Designing a minibinder against the MTTase N-terminal domain of RimO

The target is the MTTase N-terminal domain of the ribosomal protein uS12 methylthiotransferase RimO from Anaeromyxobacter sp.

Target sequence: TRVYLHTLGCPKNRVDSEVMLGTLTGAGYRLERDPAQADVIVVNTCGFIESAKEESVDAIVELAGMKQEGRCKKLVVTGCLVQRHAEELSAELPEVDHFLGTGAYAEIARVVSDAQA

Starting binder sequence: PRKLSDEEIEELFKEELEKAGLSHAENNPRVRRKFRIFLRIFRDQPADIIRRRLRDFVRRIRRAVRRQ

Computed backbone of the complex, before any changes:
Amino acid sequence: TRVYLHTLGCPKNRVDSEVMLGTLTGAGYRLERDPAQADVIVVNTCGFIESAKEESVDAIVELAGMKQEGRCKKLVVTGCLVQRHAEELSAELPEVDHFLGTGAYAEIARVVSDAQA
Amino acid sequence: PRKLSDEEIEELFKEELEKAGLSHAENNPRVRRKFRIFLRIFRDQPADIIRRRLRDFVRRIRRAVRRQ
């Protein structure tokens, strides 16, 4: 299973993405650099400052298009934007299969594997 | 405090698109969805903040159009 991990731009998110990446590769997932070729897309969002929120929204909407235009079967959105704005995002983004708050990064391999079961 | 209505924010968005030569993007489904999310997140901010955020939003739309 090919996983694309998109990390939005704060130092905390980079650390959390490195942890998720290690968990996914340790579980045997292949990392994909082209989101159009990924079976699973994970977006690790930033919500600390307003410009980061906007960048994160742009990324989510663009990557949601991979359910129609690419091979994506599961879209997971995680990080601070989710922690702050889950209801607002959920109302407009039916393509997202899982919204995970900042405390759930250890579960990423489990969540991703549901698309394989 | 100067709070804008949703309708006023939408008018400002249209104005920013026109200024950037992007009036054709107004009805693009991805642009509309991004704007609806923008509205849900930022509608309670002061007007000067919303204007700045809209200008940055339109700049990102322009960048995306240039890649096509």

All structures and effects on binding described here are computer predictions, not measurements.

The first mutant of the binder is p.Lys34Arg + p.Arg36Glu + p.Phe57Tyr. On helix 3, Lys34 lies against the target's Val61 and forms salt bridges with its Asp58 and Glu62, while Arg36 pairs with its Glu92. Phe57, on helix 4, only grazes the target's Asp58. Together the swaps are expected to reduce affinity, so the starting design remains the running best. Arg34 keeps the bridge to Asp58 but not to Glu62, the binder's Arg30 also loses Glu62, and Tyr57 makes no lasting contact. Glu36 puts a negative charge beside Glu92, and that repulsion probably adds to the cost of the lost bridges.

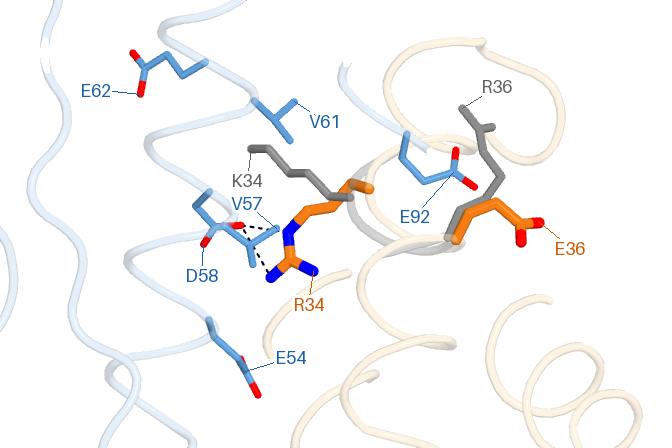
Close-up of p.Lys34Arg + p.Arg36Glu with target Asp58, Val61, Glu62 and Glu92, showing old side chains in gray, new ones in orange and target residues in blue. Each close-up shows one of several predicted models, with close polar atoms joined by dashes; the text goes by what most predictions agree on, which may be fewer bonds.

Next comes p.Asp56Pro + p.Ala64Arg, both on helix 4. Asp56 brushes the target's Glu54, and Ala64 has no stable contact. This mutant is expected to enhance affinity and becomes the running best. Arg64 reaches the target's Glu62 and bridges to its Asp58, although the binder's Arg60 gives up its own salt bridges. Pro56 still only brushes Glu54. Removing an acid and adding a base both plausibly suit this acidic target helix, and either could account for the gain.

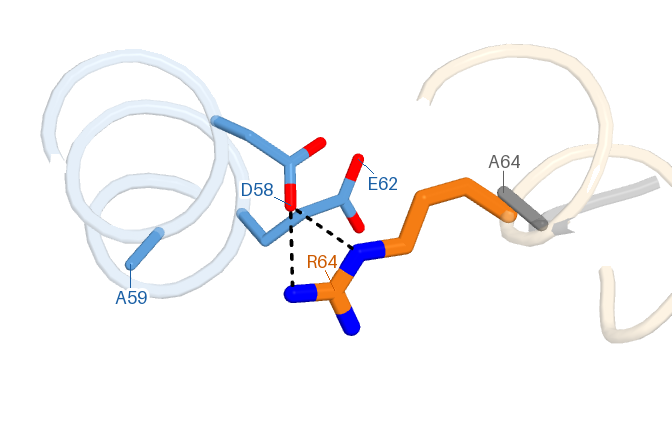
The p.Ala64Arg swap with target Asp58, Ala59 and Glu62.

In p.Arg40Ile + p.Phe57Trp + p.Arg64Lys, the first swap removes a helix 3 arginine that rests on the target's Glu88 and Ala91 and bridges to its Glu92. Phe57 now lies against target Glu54, and Arg64 bridges to target Asp58. The combination is expected to reduce affinity sharply and is dropped. Ile40 packs against the target's His85, Glu88, Leu89 and Glu92, Trp57 hydrogen-bonds to Asp58, and Lys64 pairs with Glu62 instead. The added packing may be poor compensation for losing the charge at position 40.

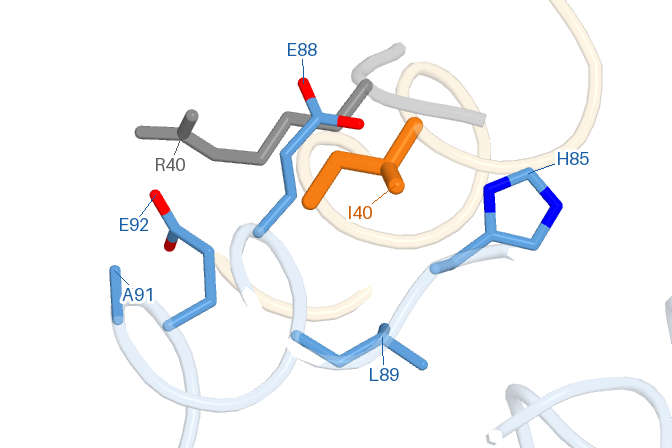
The p.Arg40Ile swap with target His85, Glu88, Leu89, Ala91 and Glu92.

The mutant p.Ile41Met + p.Phe42Tyr + p.Phe57Leu alters uncharged side chains. On helix 3, Ile41 touches the target's His85 and Phe42 covers its Glu50, Lys53 and Glu54, which Phe57 also meets. These swaps are expected to enhance affinity, and all enter the running best. Met41 extends across the target's Lys53, Val57, His85 and Glu88, Tyr42 hydrogen-bonds to Glu50, and Leu57 has no lasting contact. A flexible methionine may fill the space between the target's helices better, while the tyrosine hydroxyl offers a partner to a carboxylate.

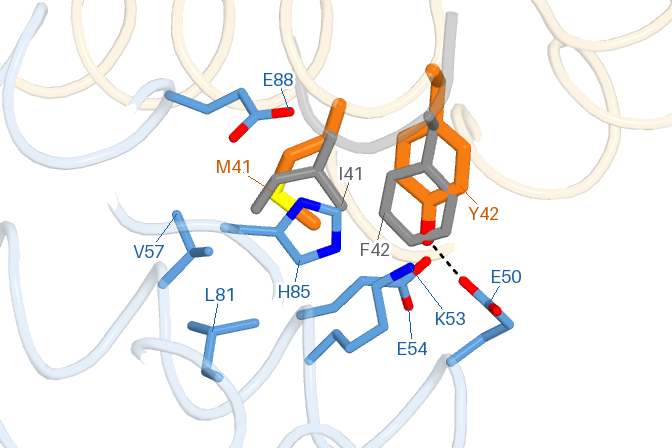
The swaps p.Ile41Met + p.Phe42Tyr with target Glu50, Lys53, Val57, His85 and Glu88.

With p.Tyr42Lys + p.Arg60Val, the binder exchanges the tyrosine bonded to target Glu50 and the helix 4 arginine lying along target Glu54, Glu55 and Asp58. The pair is expected to reduce affinity greatly, and the running best stands. Lys42 does form a salt bridge with Glu50, but Val60 loses touch with the target. That bridge apparently cannot make up for the missing ring and the long, positive side chain among the acids.

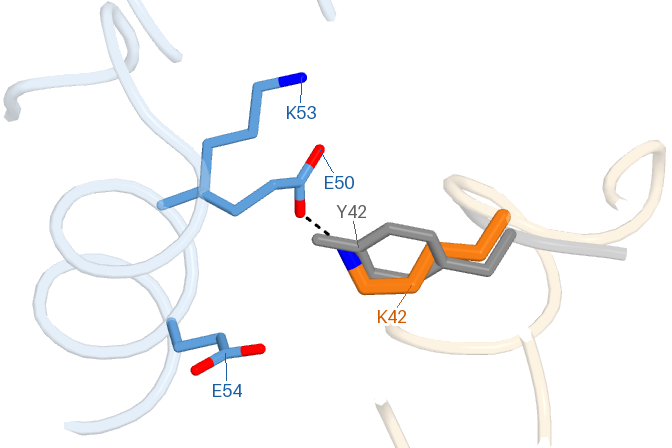
The p.Tyr42Lys swap with target Glu50, Lys53 and Glu54.

The swaps p.Lys34Asn + p.Arg36Ile take away the lysine bridging the target's Asp58 and Glu62 and the arginine bridging its Glu92. This is expected to reduce affinity by a wide margin, and neither is kept. Asn34 hydrogen-bonds to Asp58 and Ile36 still rests on Glu92, but neither can form an ion pair. As in the first mutant, the target's acids seem to need more than mere contact.

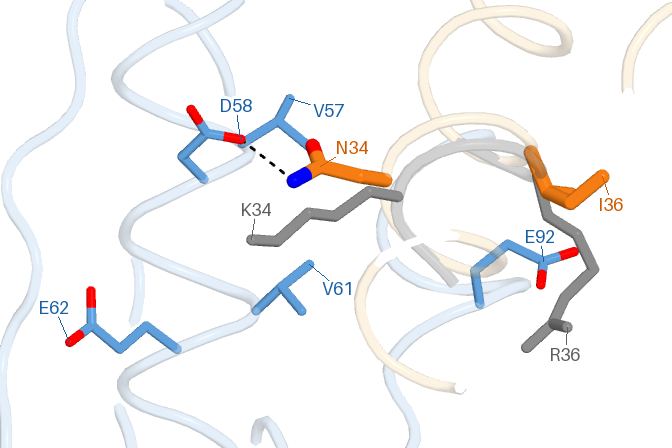
The swaps p.Lys34Asn + p.Arg36Ile with target Asp58, Val61, Glu62 and Glu92.

In p.Lys19Arg + p.Pro29Arg + p.Pro56Arg, Lys19 on helix 1 and Pro29 on helix 3 have no steady partner, and Pro56 skims the target's Glu54. Expected to enhance affinity, this mutant takes over as the running best. Arg56 forms a salt bridge with Glu54, the binder's Arg53 shifts its bridge from there to target Glu50, and its Arg60 hydrogen-bonds to the backbone of target Ser51. Arg19 and Arg29 stay clear of the target. Arg56 is the likeliest contributor, though extra positive charge overall or the removal of helical prolines could also help.

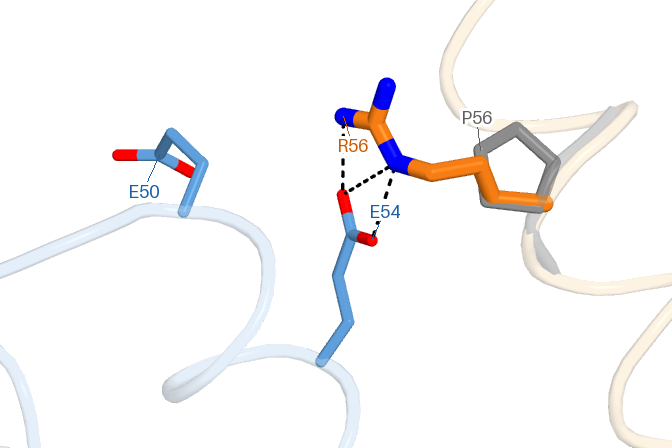
The p.Pro56Arg swap with target Glu50 and Glu54.

The mutant p.Asn27Arg + p.Asn28Asp + p.Val65Ala changes two loop residues and one on helix 4, none in steady contact with the target. Affinity is expected to stay about the same, so the running best is retained. The replacements find no partners either, which probably explains the indifference.

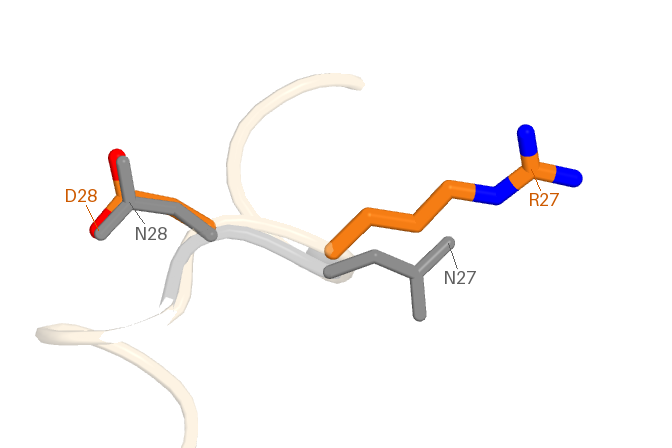
The swaps p.Asn27Arg + p.Asn28Asp, with no target residue near enough to draw.

Next is p.Pro1Ser + p.Arg33Ala. Pro1 is off the interface, whereas Arg33, on helix 3, touches the target's Val61, hydrogen-bonds to its Glu92 backbone and bridges to its Glu95. The swaps are expected to leave affinity essentially unchanged and are not adopted. Ser1 makes no contact, and Ala33 keeps only Val61. Meanwhile the binder's Ile37 gains target Leu89, and its Arg60 replaces Lys34 in bridging target Asp58. Either such adjustments compensate, or the bridge to Glu95, in a target loop, is worth little.

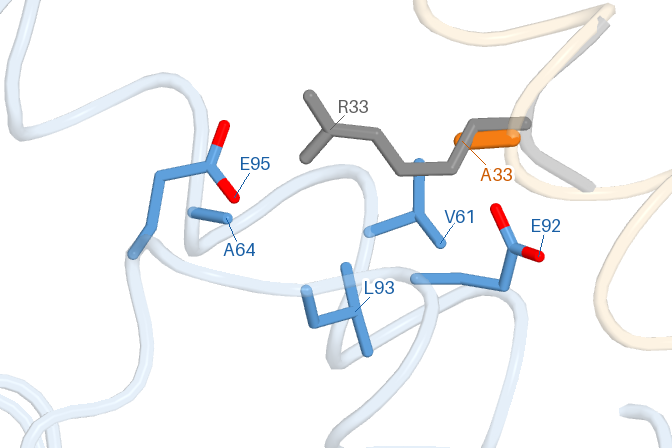
The p.Arg33Ala swap with target Val61, Glu92, Leu93 and Glu95.

The swaps p.Leu12Ala + p.Ser23Ala + p.Arg66Ala fall on helices 1, 2 and 4, at residues without lasting target contacts. No real change in affinity is expected, and the running best stays. The alanines are equally uninvolved and the interface is undisturbed, suggesting that Arg66 adds little just by being positive.

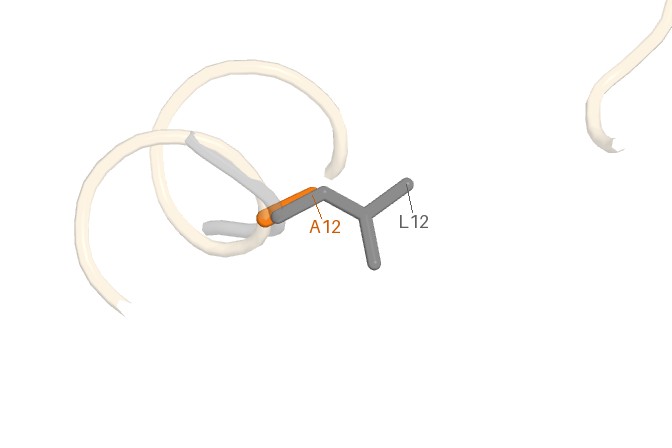
The p.Leu12Ala swap, with no target residue close enough to show.

In p.Asn27Arg + p.Gln45Glu, both original residues sit in loops without engaging the target. This mutant is expected to bind about as well as the running best and does not replace it. Neither new charge finds a partner, so the added acid is presumably too remote to meet much repulsion.

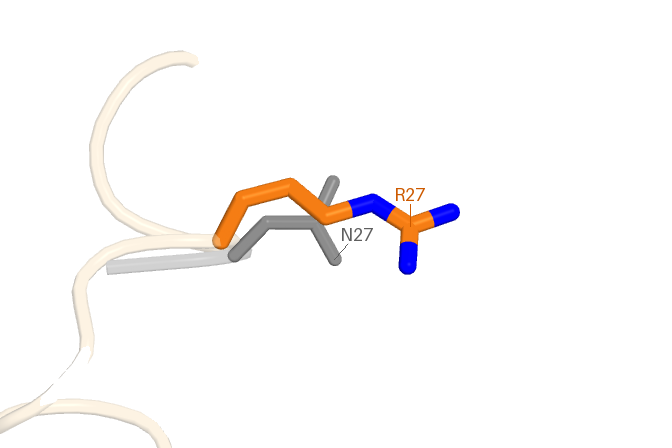
The p.Asn27Arg swap, with no target residue within drawing range.

The mutant p.Arg40Lys + p.Arg53Met replaces the arginine on the target's Glu88, Ala91 and Glu92 and the helix 4 arginine bridging its Glu50. It is expected to reduce affinity and is set aside. Lys40 preserves the bridge to Glu92 but no longer touches Ala91, while Met53 leaves Glu50 to lie against target Glu54. The lost ion pair at position 53 is a plausible cause, as is lysine's smaller end group at position 40.

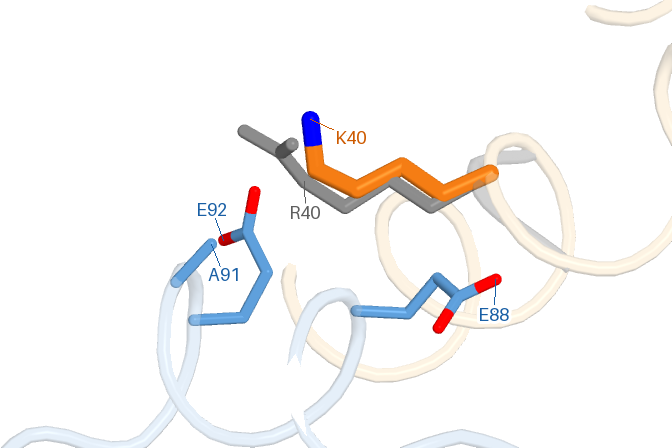
The p.Arg40Lys swap with target Glu88, Ala91 and Glu92.

At the binder's N-terminus, p.Pro1Ser + p.Arg2Pro changes residues with no steady target contact. The pair is expected to enhance affinity and joins the running best. Ser1 and Pro2 do not engage the target either, and the contacts offer no explanation for the gain.

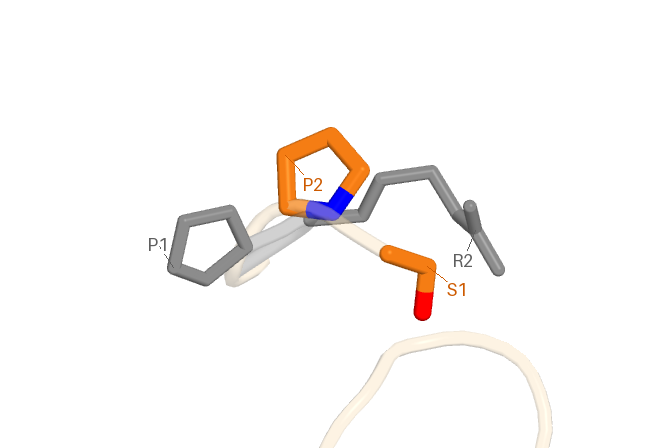
The swaps p.Pro1Ser + p.Arg2Pro, with the old binder overlaid on the new pose and no target residue near enough to draw.

With p.Lys34Ala + p.Arg53Lys, the residues in question again bridge to the target's Asp58 and Glu62 and to its Glu50, respectively. These swaps are expected to reduce affinity substantially, leaving the running best in place. Lys53 maintains the Glu50 bridge, but Ala34 has no stable contact, and the binder's Arg30 loses its bridge to Glu62. Suspicion falls mainly on position 34, since arginine, asparagine and alanine there all accompany a predicted loss, though never as lone swaps.

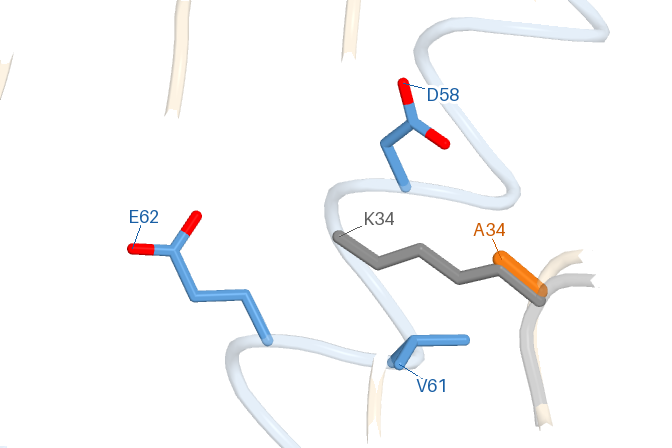
The p.Lys34Ala swap with target Asp58, Val61 and Glu62.

In p.Arg30His + p.Arg33Tyr + p.Arg64Leu, Arg30 on helix 3 starts out touching the target's Val61 and bridging its Glu62 and Glu69. Arg33 pairs with target Glu95 and Arg64 with target Asp58. The mutant is expected to reduce affinity markedly and is not carried forward. His30 retains only Val61, Tyr33 hydrogen-bonds to Glu95, and Leu64 just grazes Glu62. Because alanine was tolerated at position 33, the charges lost at 30 and 64 are the likelier causes.

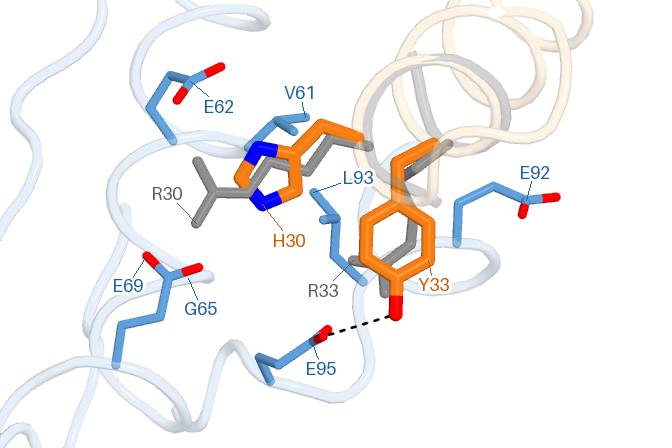
The swaps p.Arg30His + p.Arg33Tyr with target Val61, Glu62, Glu69, Glu92 and Glu95.

The mutant p.Arg30Thr + p.Arg33Gln + p.Met41Tyr revisits the arginines that bridge the target's Glu62, Glu69 and Glu95, along with the methionine on its Val57, His85 and Glu88. It too is expected to reduce affinity steeply, so the running best holds. Thr30 keeps only target Val61, Gln33 hydrogen-bonds to Glu95 and the target's Glu92 backbone, and Tyr41 covers the methionine's partners plus target Lys53. The missing Arg30 bridges are again a likely factor, although the bulkier ring at 41 may contribute.

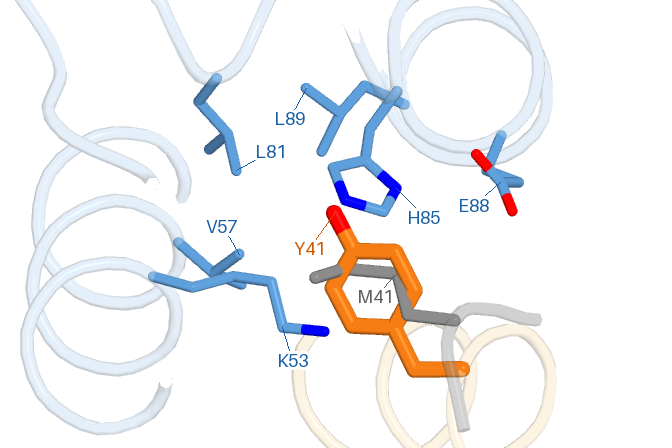
The p.Met41Tyr swap with target Lys53, Val57, His85 and Glu88.

The swaps p.Arg33Asn + p.Arg40Glu + p.Arg60Tyr replace arginines that engage, in turn, the target's Glu95, its Glu92, and its Ser51, Glu54, Glu55 and Asp58. They are expected to reduce affinity severely and are discarded. The binder cannot be placed reliably on the target, so no new contacts can be read. Stripping positive charge while adding an acid where Glu88 and Glu92 were the neighbors is a plausible reason.

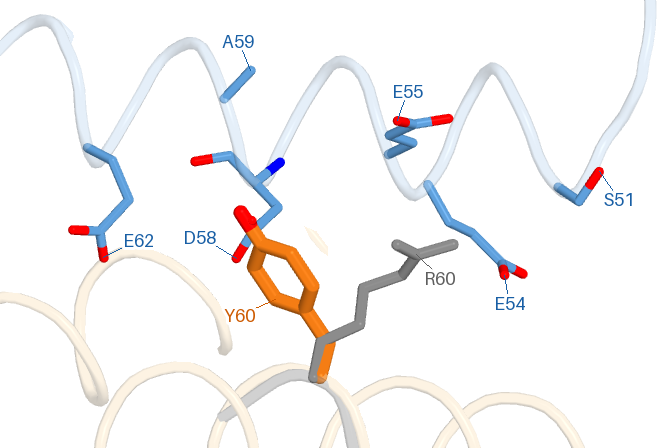
The p.Arg60Tyr swap, overlaid on the earlier design's pose, with target Ser51, Glu54, Glu55 and Asp58.

The best design overall carries p.Pro1Ser + p.Arg2Pro + p.Lys19Arg + p.Pro29Arg + p.Ile41Met + p.Phe42Tyr + p.Asp56Arg + p.Phe57Leu + p.Ala64Arg. Its interface is predicted with confidence, and it is expected to bind far more strongly than the starting design.

Final binder sequence: SPKLSDEEIEELFKEELERAGLSHAENNRRVRRKFRIFLRMYRDQPADIIRRRLRRLVRRIRRRVRRQ

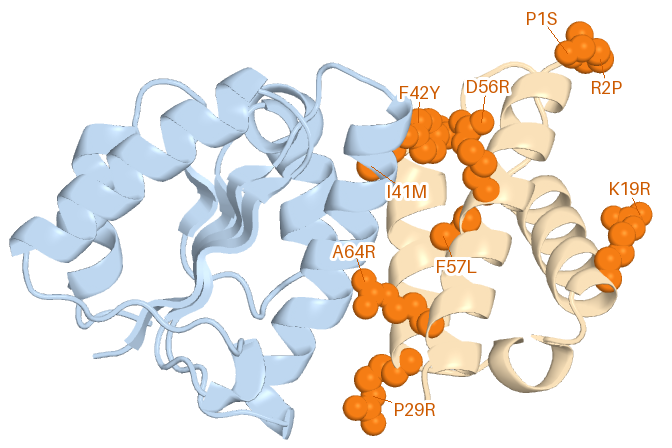
The whole final complex, with the target pale blue, the binder pale orange and side chains that differ from the start as orange spheres.

Against this acidic surface, the predictions favor long, positive side chains along binder helices 3 and 4. On helix 3, Arg30 and Lys34 serve the target's Asp58, Glu62 and Glu69, while Arg36 and Arg40 serve its Glu92. On helix 4, Arg53, Arg56, Arg60 and Arg64 follow the target's acids from Glu50 to Glu62. Among these charges, the binder's Ile37 and flexible Met41 supply nonpolar packing around target Val57, and its Tyr42 donates a hydrogen bond to target Glu50. Binder position 33 appears more forgiving, as do most tested positions off the interface.

Since the swaps come in groups, each position's role is an inference. With that caution, the predictions argue against acids at binder positions 36 and 40, against short or neutral replacements at 30, 34, 53, 60 and 64, and against assuming that lysine and arginine are interchangeable. They also disfavor trading the main salt bridges for extra nonpolar contact.